# Side-chain replacements in a nanobody against a RelE/ParE toxin

A long, positively charged arginine sits between two aromatic residues on a strand near the N terminus of the target, a type II RelE/ParE family toxin from Alphaproteobacteria. This strand and neighboring helices form the site examined here. All structures and binding outcomes are computational predictions, with no assay behind them.

Target sequence: MGYRFSEQALNDADALYQSSLDQFGPRAAERYFAFMLNAAQFAADHPLASPERTGSSIPLRVRYFGAHLLVYQTVEGGIVIQRIFHQNQDWFDLL

Starting nanobody: QVQLVESGGGLVQPGRSLRLSCAASGYILRFVDAAWYRQAPGKQRELVASIDALGSTNYADSVKGRFTISRDNGKNTVYLQMNSLKPEDTAVYYCNVNNGKYWGQGTQVTVSS

Structure prediction before any mutation:
């Protein structure tokens, strides 16, 4: 099972990577990025492990990593990661 | 807009090497899987090599030990090092990223004496 990023999710990931690089340096940014990718692979391998979120017209699911979360949608053959948010954002309103 | 530009193809003698490059613009390769495919005339496009965002690689049996896929996230580029080339490696080679979402235009590799 595989995952792919939406264009918006790639922009979110880049912003997170750059912020991590600026605040904590390259080694910490690379470790957190690897942590994010392992969470994405877990969600792709177990797409129904997270419950469906209510209040959306499309079925969205969430996988947490560190202080952030992946918002994803199941598709044929895997998942599409739609957004990446900080857990303290009002992320559901930003969809 | 996202663009993938392959380069490094050409005509070479059997036993020689080529290095293909796939440079991305408007797209961040660091976070996605990448792959090289090839298509010979009259044949279906086939997977040659893949590399995930964590650096794990996979190869078609026909190229194992001869070809190496790699990535340079700082240059936003994916490579295919092709050693010990054979006539049966003749094909158009295509770069693919984000598990099939984006494709390059292809670069011709011809192995002939």
């Amino acid at each position: 099972m595989g995952y792919r990023f939406s264009e918006q999710a790639l922009n979110d990931a880049d912003a997170l990577y750059q912020s991590s690089l600026d605040q904590f340096g390259p080694r910490a940014a690379e470790r957190y990025f690897a942590f994010m990718l392992n969470a994405a692979q877990f969600a792709a391998d177990h797409p129904l492990a997270s419950p469906e979120r209510t209040g959306s017209s499309i079925p969205l699911r969430v996988r947490y990593f560190g202080a952030h979360l992946l918002v994803y949608q199941t598709v044929e053959g895997g998942i599409v990661i739609q957004r990446i948010f900080h857990q303290n954002q009002d992320w559901f309103d930003l969809l | 807009q996202v663009q993938l530009v392959e380069s490094g193809g050409g005509l070479v003698q059997p036993g020689r090497s080529l290095r293909l490059s796939c440079a991305a613009s408007g797209y961040i390769l660091r976070f996605v899987d990448a792959a090289w495919y090839r298509q010979a005339p009259g044949k279906q496009r086939e997977l040659v090599a893949s590399i995930d965002a964590l650096g794990s690689t996979n190869y078609a049996d026909s190229v194992k030990g001869r070809f190496t896929i790699s990535r340079d996230n700082g240059k936003n580029t994916v490579y295919l090092q092709m050693n010990s080339l054979k006539p049966e490696d003749t094909a158009v080679y295509y770069c693919n990223v984000n598990n099939g979402k984006y494709w390059g235009q292809g670069t011709q590799v011809t192995v002939s004496s």

Numbering is sequential along each chain. Each variant is built on the current lead and compared with it. The first lead is the starting nanobody, which has no reliably modelled binding position.

## A53S and N99S

Introducing serines at CDR2 position 53 and CDR3 position 99 lowers predicted affinity. Neither design docks reliably, so contacts offer no explanation.

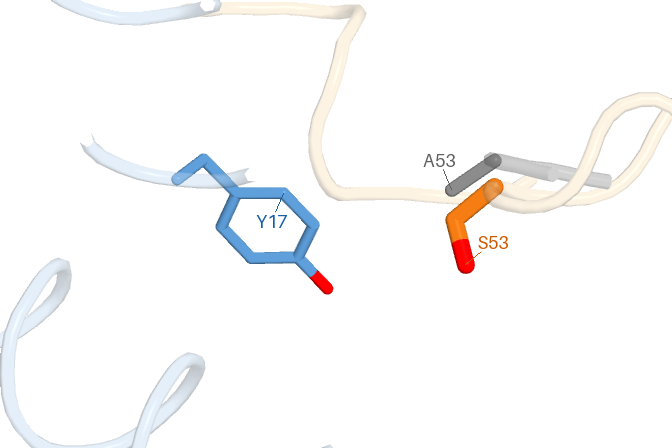
A53S near target Tyr17, with the old binder overlaid on the new pose; old side chains are gray, new ones orange and target residues blue. Here and below, any dashes link polar atoms that lie close in one sampled model; the text follows the consensus of the predictions, so the two can differ.

## R30N and N99E

R30N in CDR1 with N99E is computed to be unfavorable. The pair makes the binder more negative, but its placement remains too uncertain to interpret.

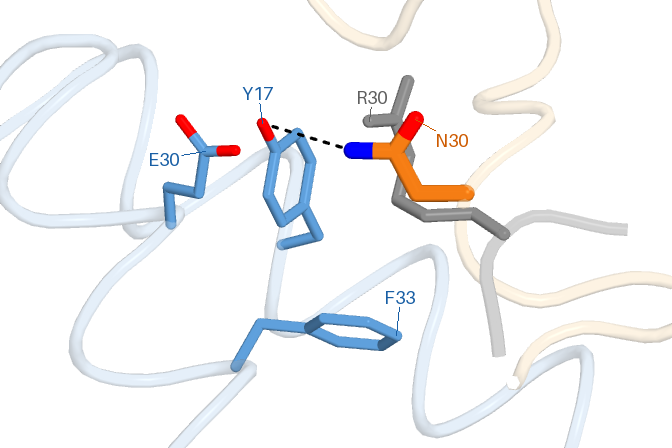
R30N with target Tyr17, Glu30 and Phe33.

## Y27L, R30G and N98T

Y27L and R30G in CDR1, with N98T in CDR3, are predicted to destabilize the complex. Large CDR1 side chains shrink, and again no dependable pose emerges.

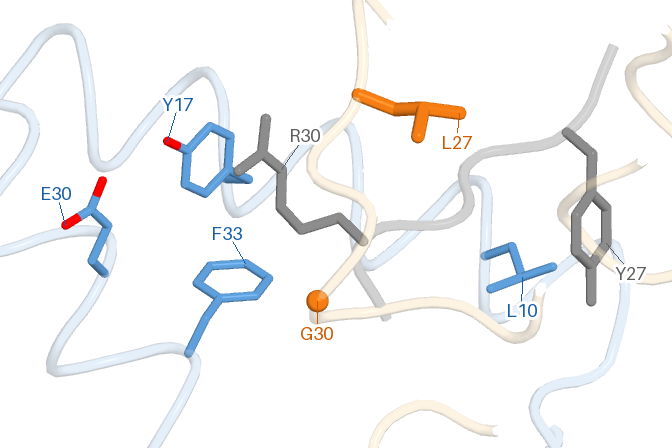
R30G and Y27L with target Leu10, Tyr17, Glu30 and Phe33.

## L54F and K101D

Predicted affinity rises with L54F in CDR2 and K101D in CDR3, and this variant becomes the lead. A defined pose appears, with binder Phe54 against target Leu37 and binder Asp101 in a salt bridge with target Arg4. An aromatic ring suits the hydrophobic leucine, and the charge reversal plausibly turns repulsion into attraction, although their contributions cannot be separated.

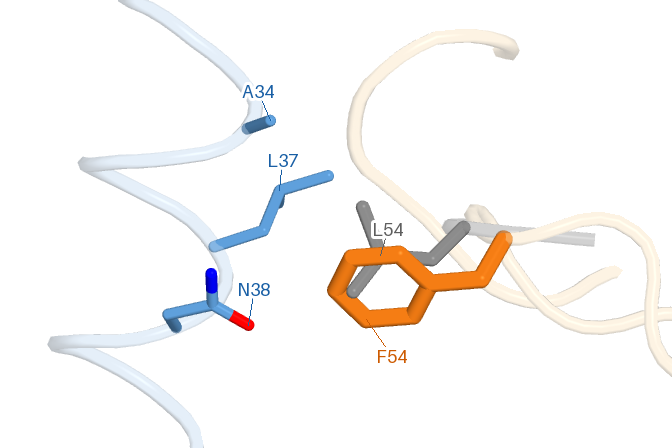
L54F with target Ala34, Leu37 and Asn38.

## F31Y, F54L and D101G

Combining F31Y in CDR1 with F54L and D101G is computed to be strongly unfavorable, and the pose becomes uncertain. In the lead, binder Phe31 nestles among target Phe5, Ala13, Asp14, Tyr17 and Phe33. An added hydroxyl may fit poorly there, but the Phe54 ring and the Arg4 salt bridge are also removed.

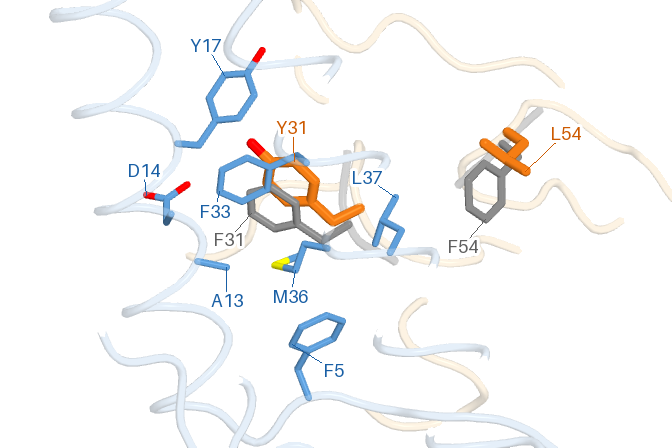
F31Y and F54L overlaid on the earlier pose, with target Phe5, Tyr17, Phe33 and Leu37.

## F31R and Y102F

With F31R and the CDR3 replacement Y102F, predicted affinity falls sharply and reliable docking is lost. Arginine brings charge to a largely hydrophobic patch, a plausible cause. Binder Tyr102, which lies against target Leu10 in the lead, loses its hydroxyl at the same time.

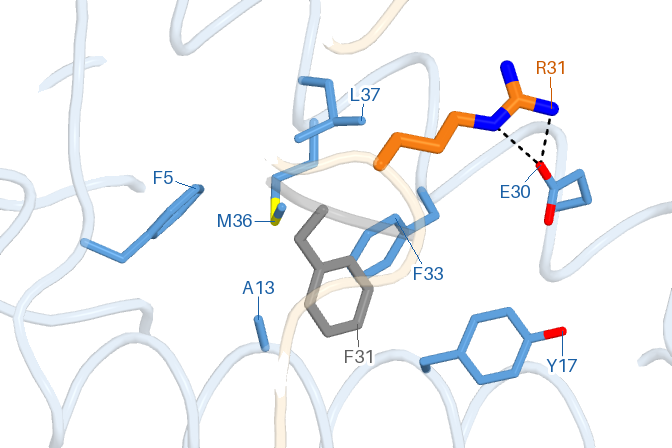
F31R with target Phe5, Tyr17, Phe33 and Met36.

## Y27H and N99F

Y27H and N99F are predicted to stabilize the complex, and both are carried forward. Binder His27 preserves tyrosine's backbone hydrogen bond to target Asp14, its packing on Tyr17 and Gln18, and its hydrogen bond to Gln18. At binder position 99, a hydrogen bond to the target Tyr3 backbone gives way to packing against Tyr3 and Arg4. Either replacement could supply the gain.

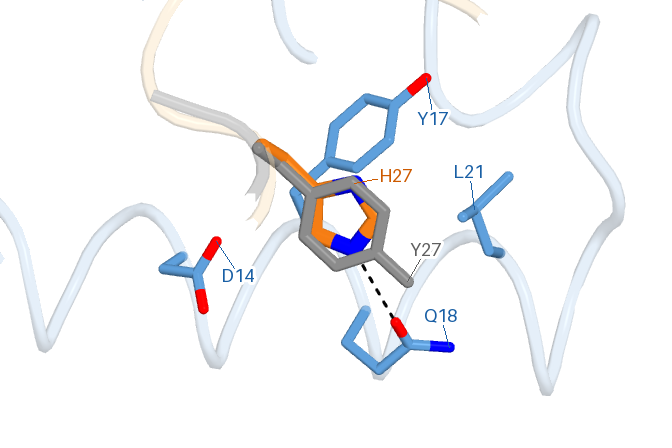
Y27H with target Asp14, Tyr17, Gln18 and Leu21.

## G26H, F31I and D101W

A large drop in predicted affinity follows G26H in CDR1 together with F31I and D101W, leaving no trustworthy pose. Histidine adds bulk where binder Gly26 grazes target Asp14, branched isoleucine replaces the well-packed Phe31 ring, and tryptophan cannot form the Arg4 salt bridge. Any of these may contribute.

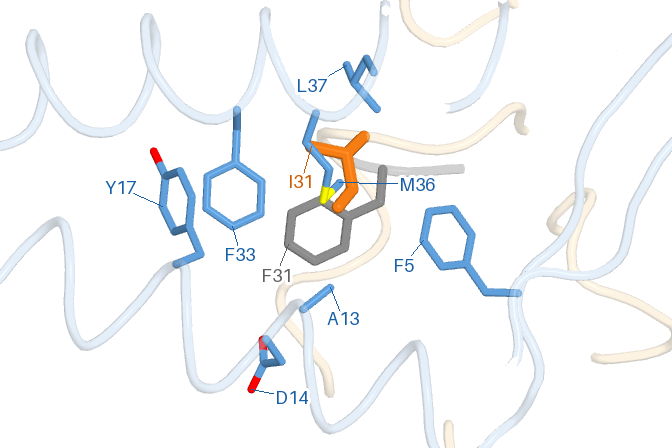
F31I overlaid on the earlier pose, with target Phe5, Tyr17, Phe33 and Met36.

## I28W, A53M and D101M

The set of I28W in CDR1, A53M and D101M is predicted to destabilize the complex greatly. Binder Trp28 rests on target Leu10, which isoleucine only brushes, and Met53 reaches Tyr3 as well as Leu37. Met101 touches Arg4 but cannot pair with its charge, and binder Arg30, Val32 and Phe54 lose contacts. The added bulk apparently fails to offset these losses.

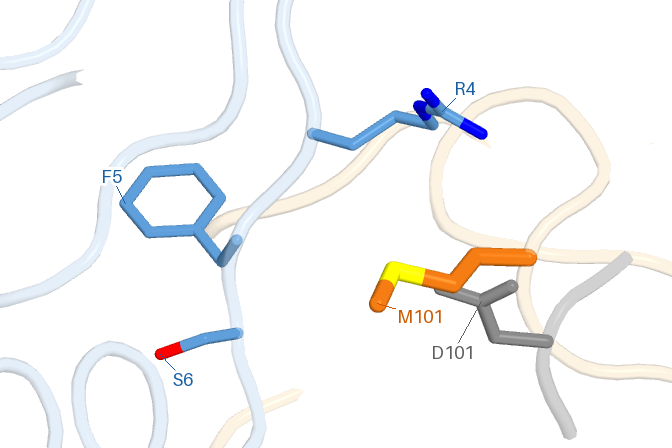
D101M with target Arg4, Phe5 and Ser6.

## S56G and F99N

Pairing S56G in CDR2 with F99N is computed to be unfavorable. Binder Asn99 regains the hydrogen bond to the target Tyr3 backbone and touches Arg4, but gives up packing on Tyr3. Position 56 has no stable target contact in either form, so any cost from glycine may reflect loop flexibility.

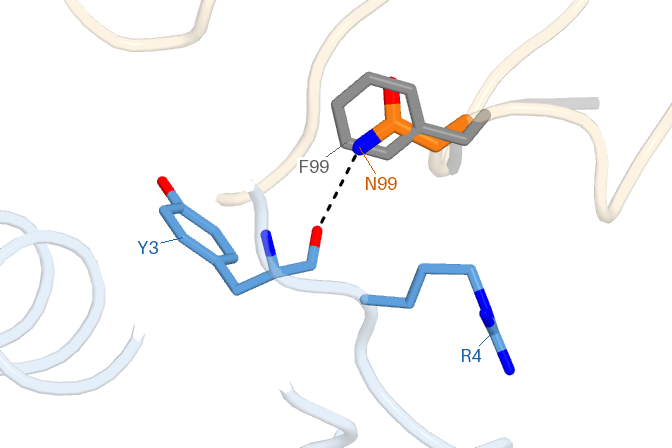
F99N with target Tyr3 and Arg4.

## R30L and V32M

Predicted affinity is lower with R30L and V32M in CDR1. Leucine keeps binder Arg30's packing on target Tyr17 but forfeits its hydrogen bond there and its salt bridge to Glu30, a likely cost. Binder Met32 adds target Leu10 to valine's Phe5 contact, while binder His27 shifts from Tyr17 and Gln18 toward Glu7.

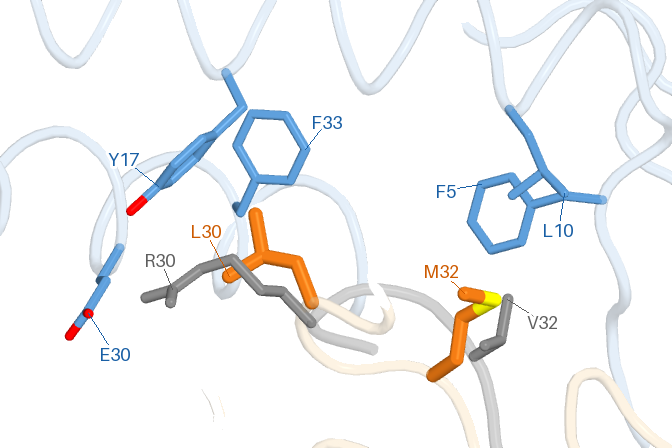
R30L and V32M with target Phe5, Leu10, Tyr17, Glu30 and Phe33.

## I28S and F99N

I28S with F99N leaves predicted affinity essentially unchanged, and the lead stays. Binder Ser28, like isoleucine, only skims target Asp14, and Asn99 again bonds to the Tyr3 backbone. Binder His27 exchanges its Tyr17 and Gln18 contacts for Glu7 and Leu10. The trades appear to balance.

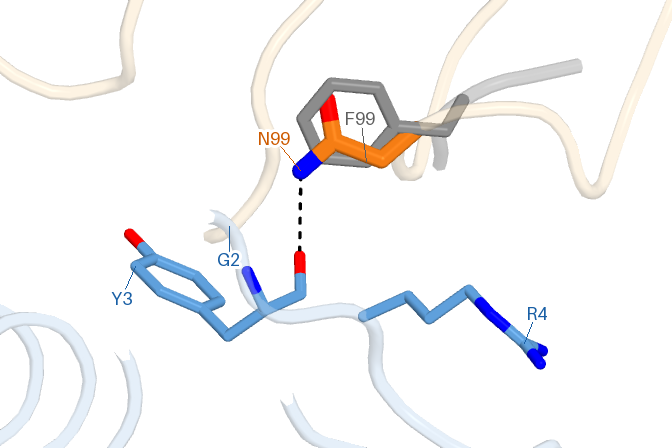
F99N with target Gly2, Tyr3 and Arg4.

## D101E and Y102W

Enlarging two CDR3 residues through D101E and Y102W is predicted to destabilize the complex. Binder Glu101 retains the salt bridge to target Arg4, and Trp102 packs against Glu7 as well as Leu10. These contacts do not account for the decline.

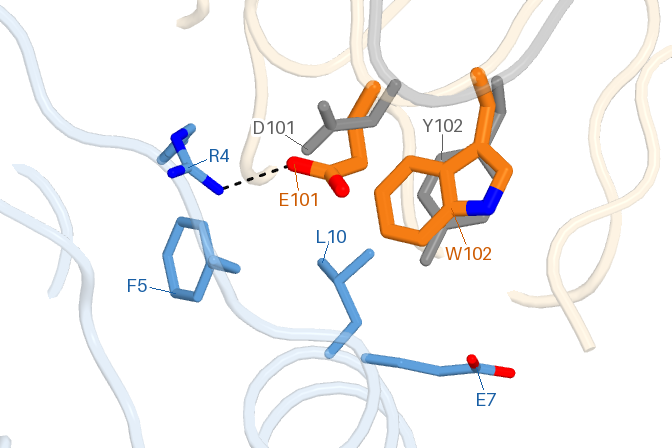
Y102W and D101E with target Arg4, Phe5, Glu7 and Leu10.

## F99N and D101K

The combination of F99N and D101K is computed to be unfavorable. The salt bridge disappears, and both binder residues make only glancing contact with the target strand, consistent with lysine repelling Arg4. Binder His27 loses its hold on target Tyr17 and Gln18, while Tyr102 gains a hydrogen bond to Glu7.

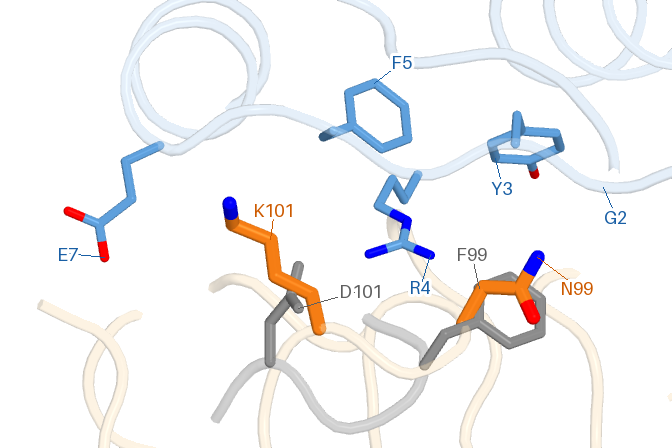
F99N and D101K with target Tyr3, Arg4, Phe5 and Glu7.

## H27Y and I28S

H27Y with I28S gives much lower predicted affinity and no dependable pose. Because Ser28 is tolerated alongside His27 and Asn99, suspicion falls on tyrosine in this context, although position 99 also differs between those variants.

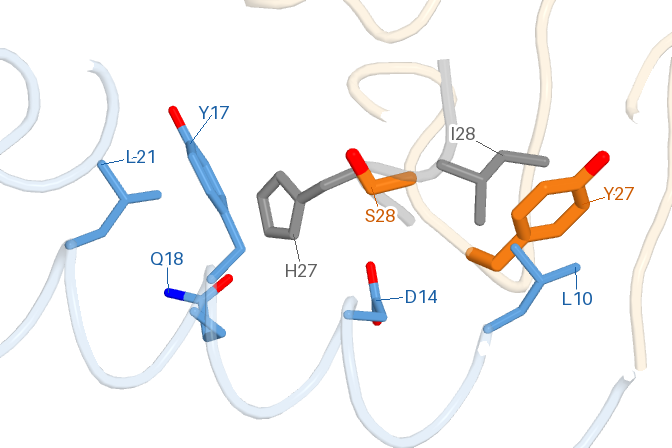
H27Y and I28S overlaid on the earlier pose, with target Leu10, Asp14, Tyr17 and Gln18.

## I28S, F31P and F99N

Together, I28S, F31P and F99N are predicted to stabilize the complex, giving a new lead. Binder Ser28 makes a backbone hydrogen bond to target Asp14, Asn99 bonds to the Tyr3 backbone, and His27 and Gln1 engage Glu7. Only F31P separates this variant from the neutral I28S and F99N pair, so proline accounts for the gain in this background. It keeps just Phe5 and Phe33 of phenylalanine's target partners, suggesting a benefit from loop shape or rigidity.

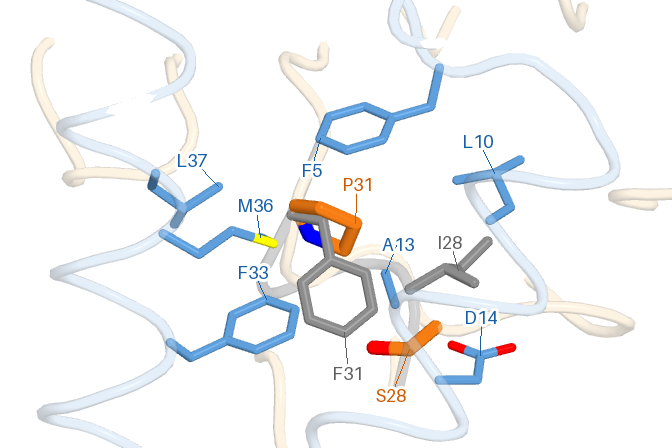
F31P and I28S with target Phe5, Leu10, Asp14 and Phe33.

## H27Y and S28I

Restoring the starting residues through H27Y and S28I is computed to be highly unfavorable. Binder His27 hydrogen-bonds to target Glu7, Asn11 and Asp14, whereas tyrosine only packs against Leu10. Binder Ile28 touches Asp14 without the backbone bond, and Gln1 and Tyr102 lose their bonds to Glu7. Small polar residues appear to suit this helix face when position 31 is proline.

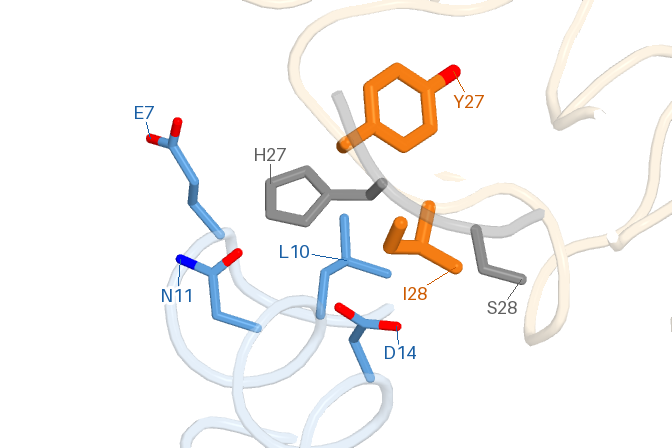
H27Y and S28I with target Glu7, Leu10, Asn11 and Asp14.

## The resulting design

The best design carries Y27H, I28S, F31P, L54F and K101D. Its predicted binding is far better than the start's, with moderate confidence in the interface.

Final sequence: QVQLVESGGGLVQPGRSLRLSCAASGHSLRPVDAAWYRQAPGKQRELVASIDAFGSTNYADSVKGRFTISRDNGKNTVYLQMNSLKPEDTAVYYCNVNNGDYWGQGTQVTVSS

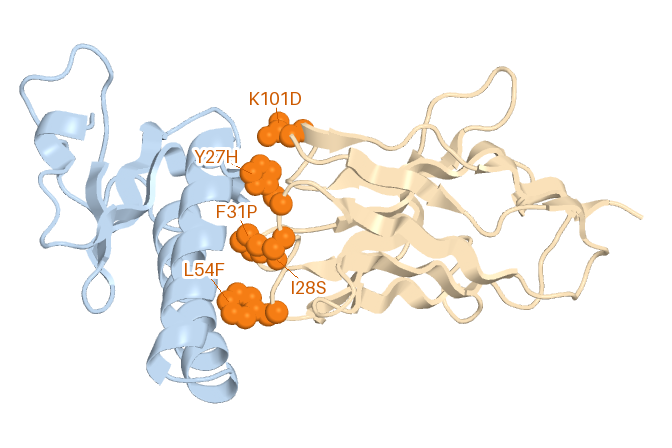
The final complex, with the target pale blue, the binder pale orange and side chains that differ from the start as orange spheres.

## What the predictions favor

Along the target strand, the predictions favor aspartate at binder position 101, paired with Arg4, and asparagines at 98 and 99 bonding to the Phe5 and Tyr3 backbones. The polar helix face of Glu7, Asn11 and Asp14 suits binder His27 and Ser28, with Tyr102 bonding to Glu7 and covering Leu10. Hydrophobic contact comes from binder Pro31 on target Phe5 and Phe33, and from Ala53 and Phe54 on Leu37. Binder Arg30 supplies a positive charge for target Glu30.

The changes to avoid are removing the charge at binder position 30, replacing Asp101, placing tyrosine, arginine or isoleucine at 31, and returning to tyrosine at 27 in the remodelled loop. Each was tried only alongside other replacements, so these cautions are inferences. Larger side chains and additional contacts do not by themselves ensure higher predicted affinity.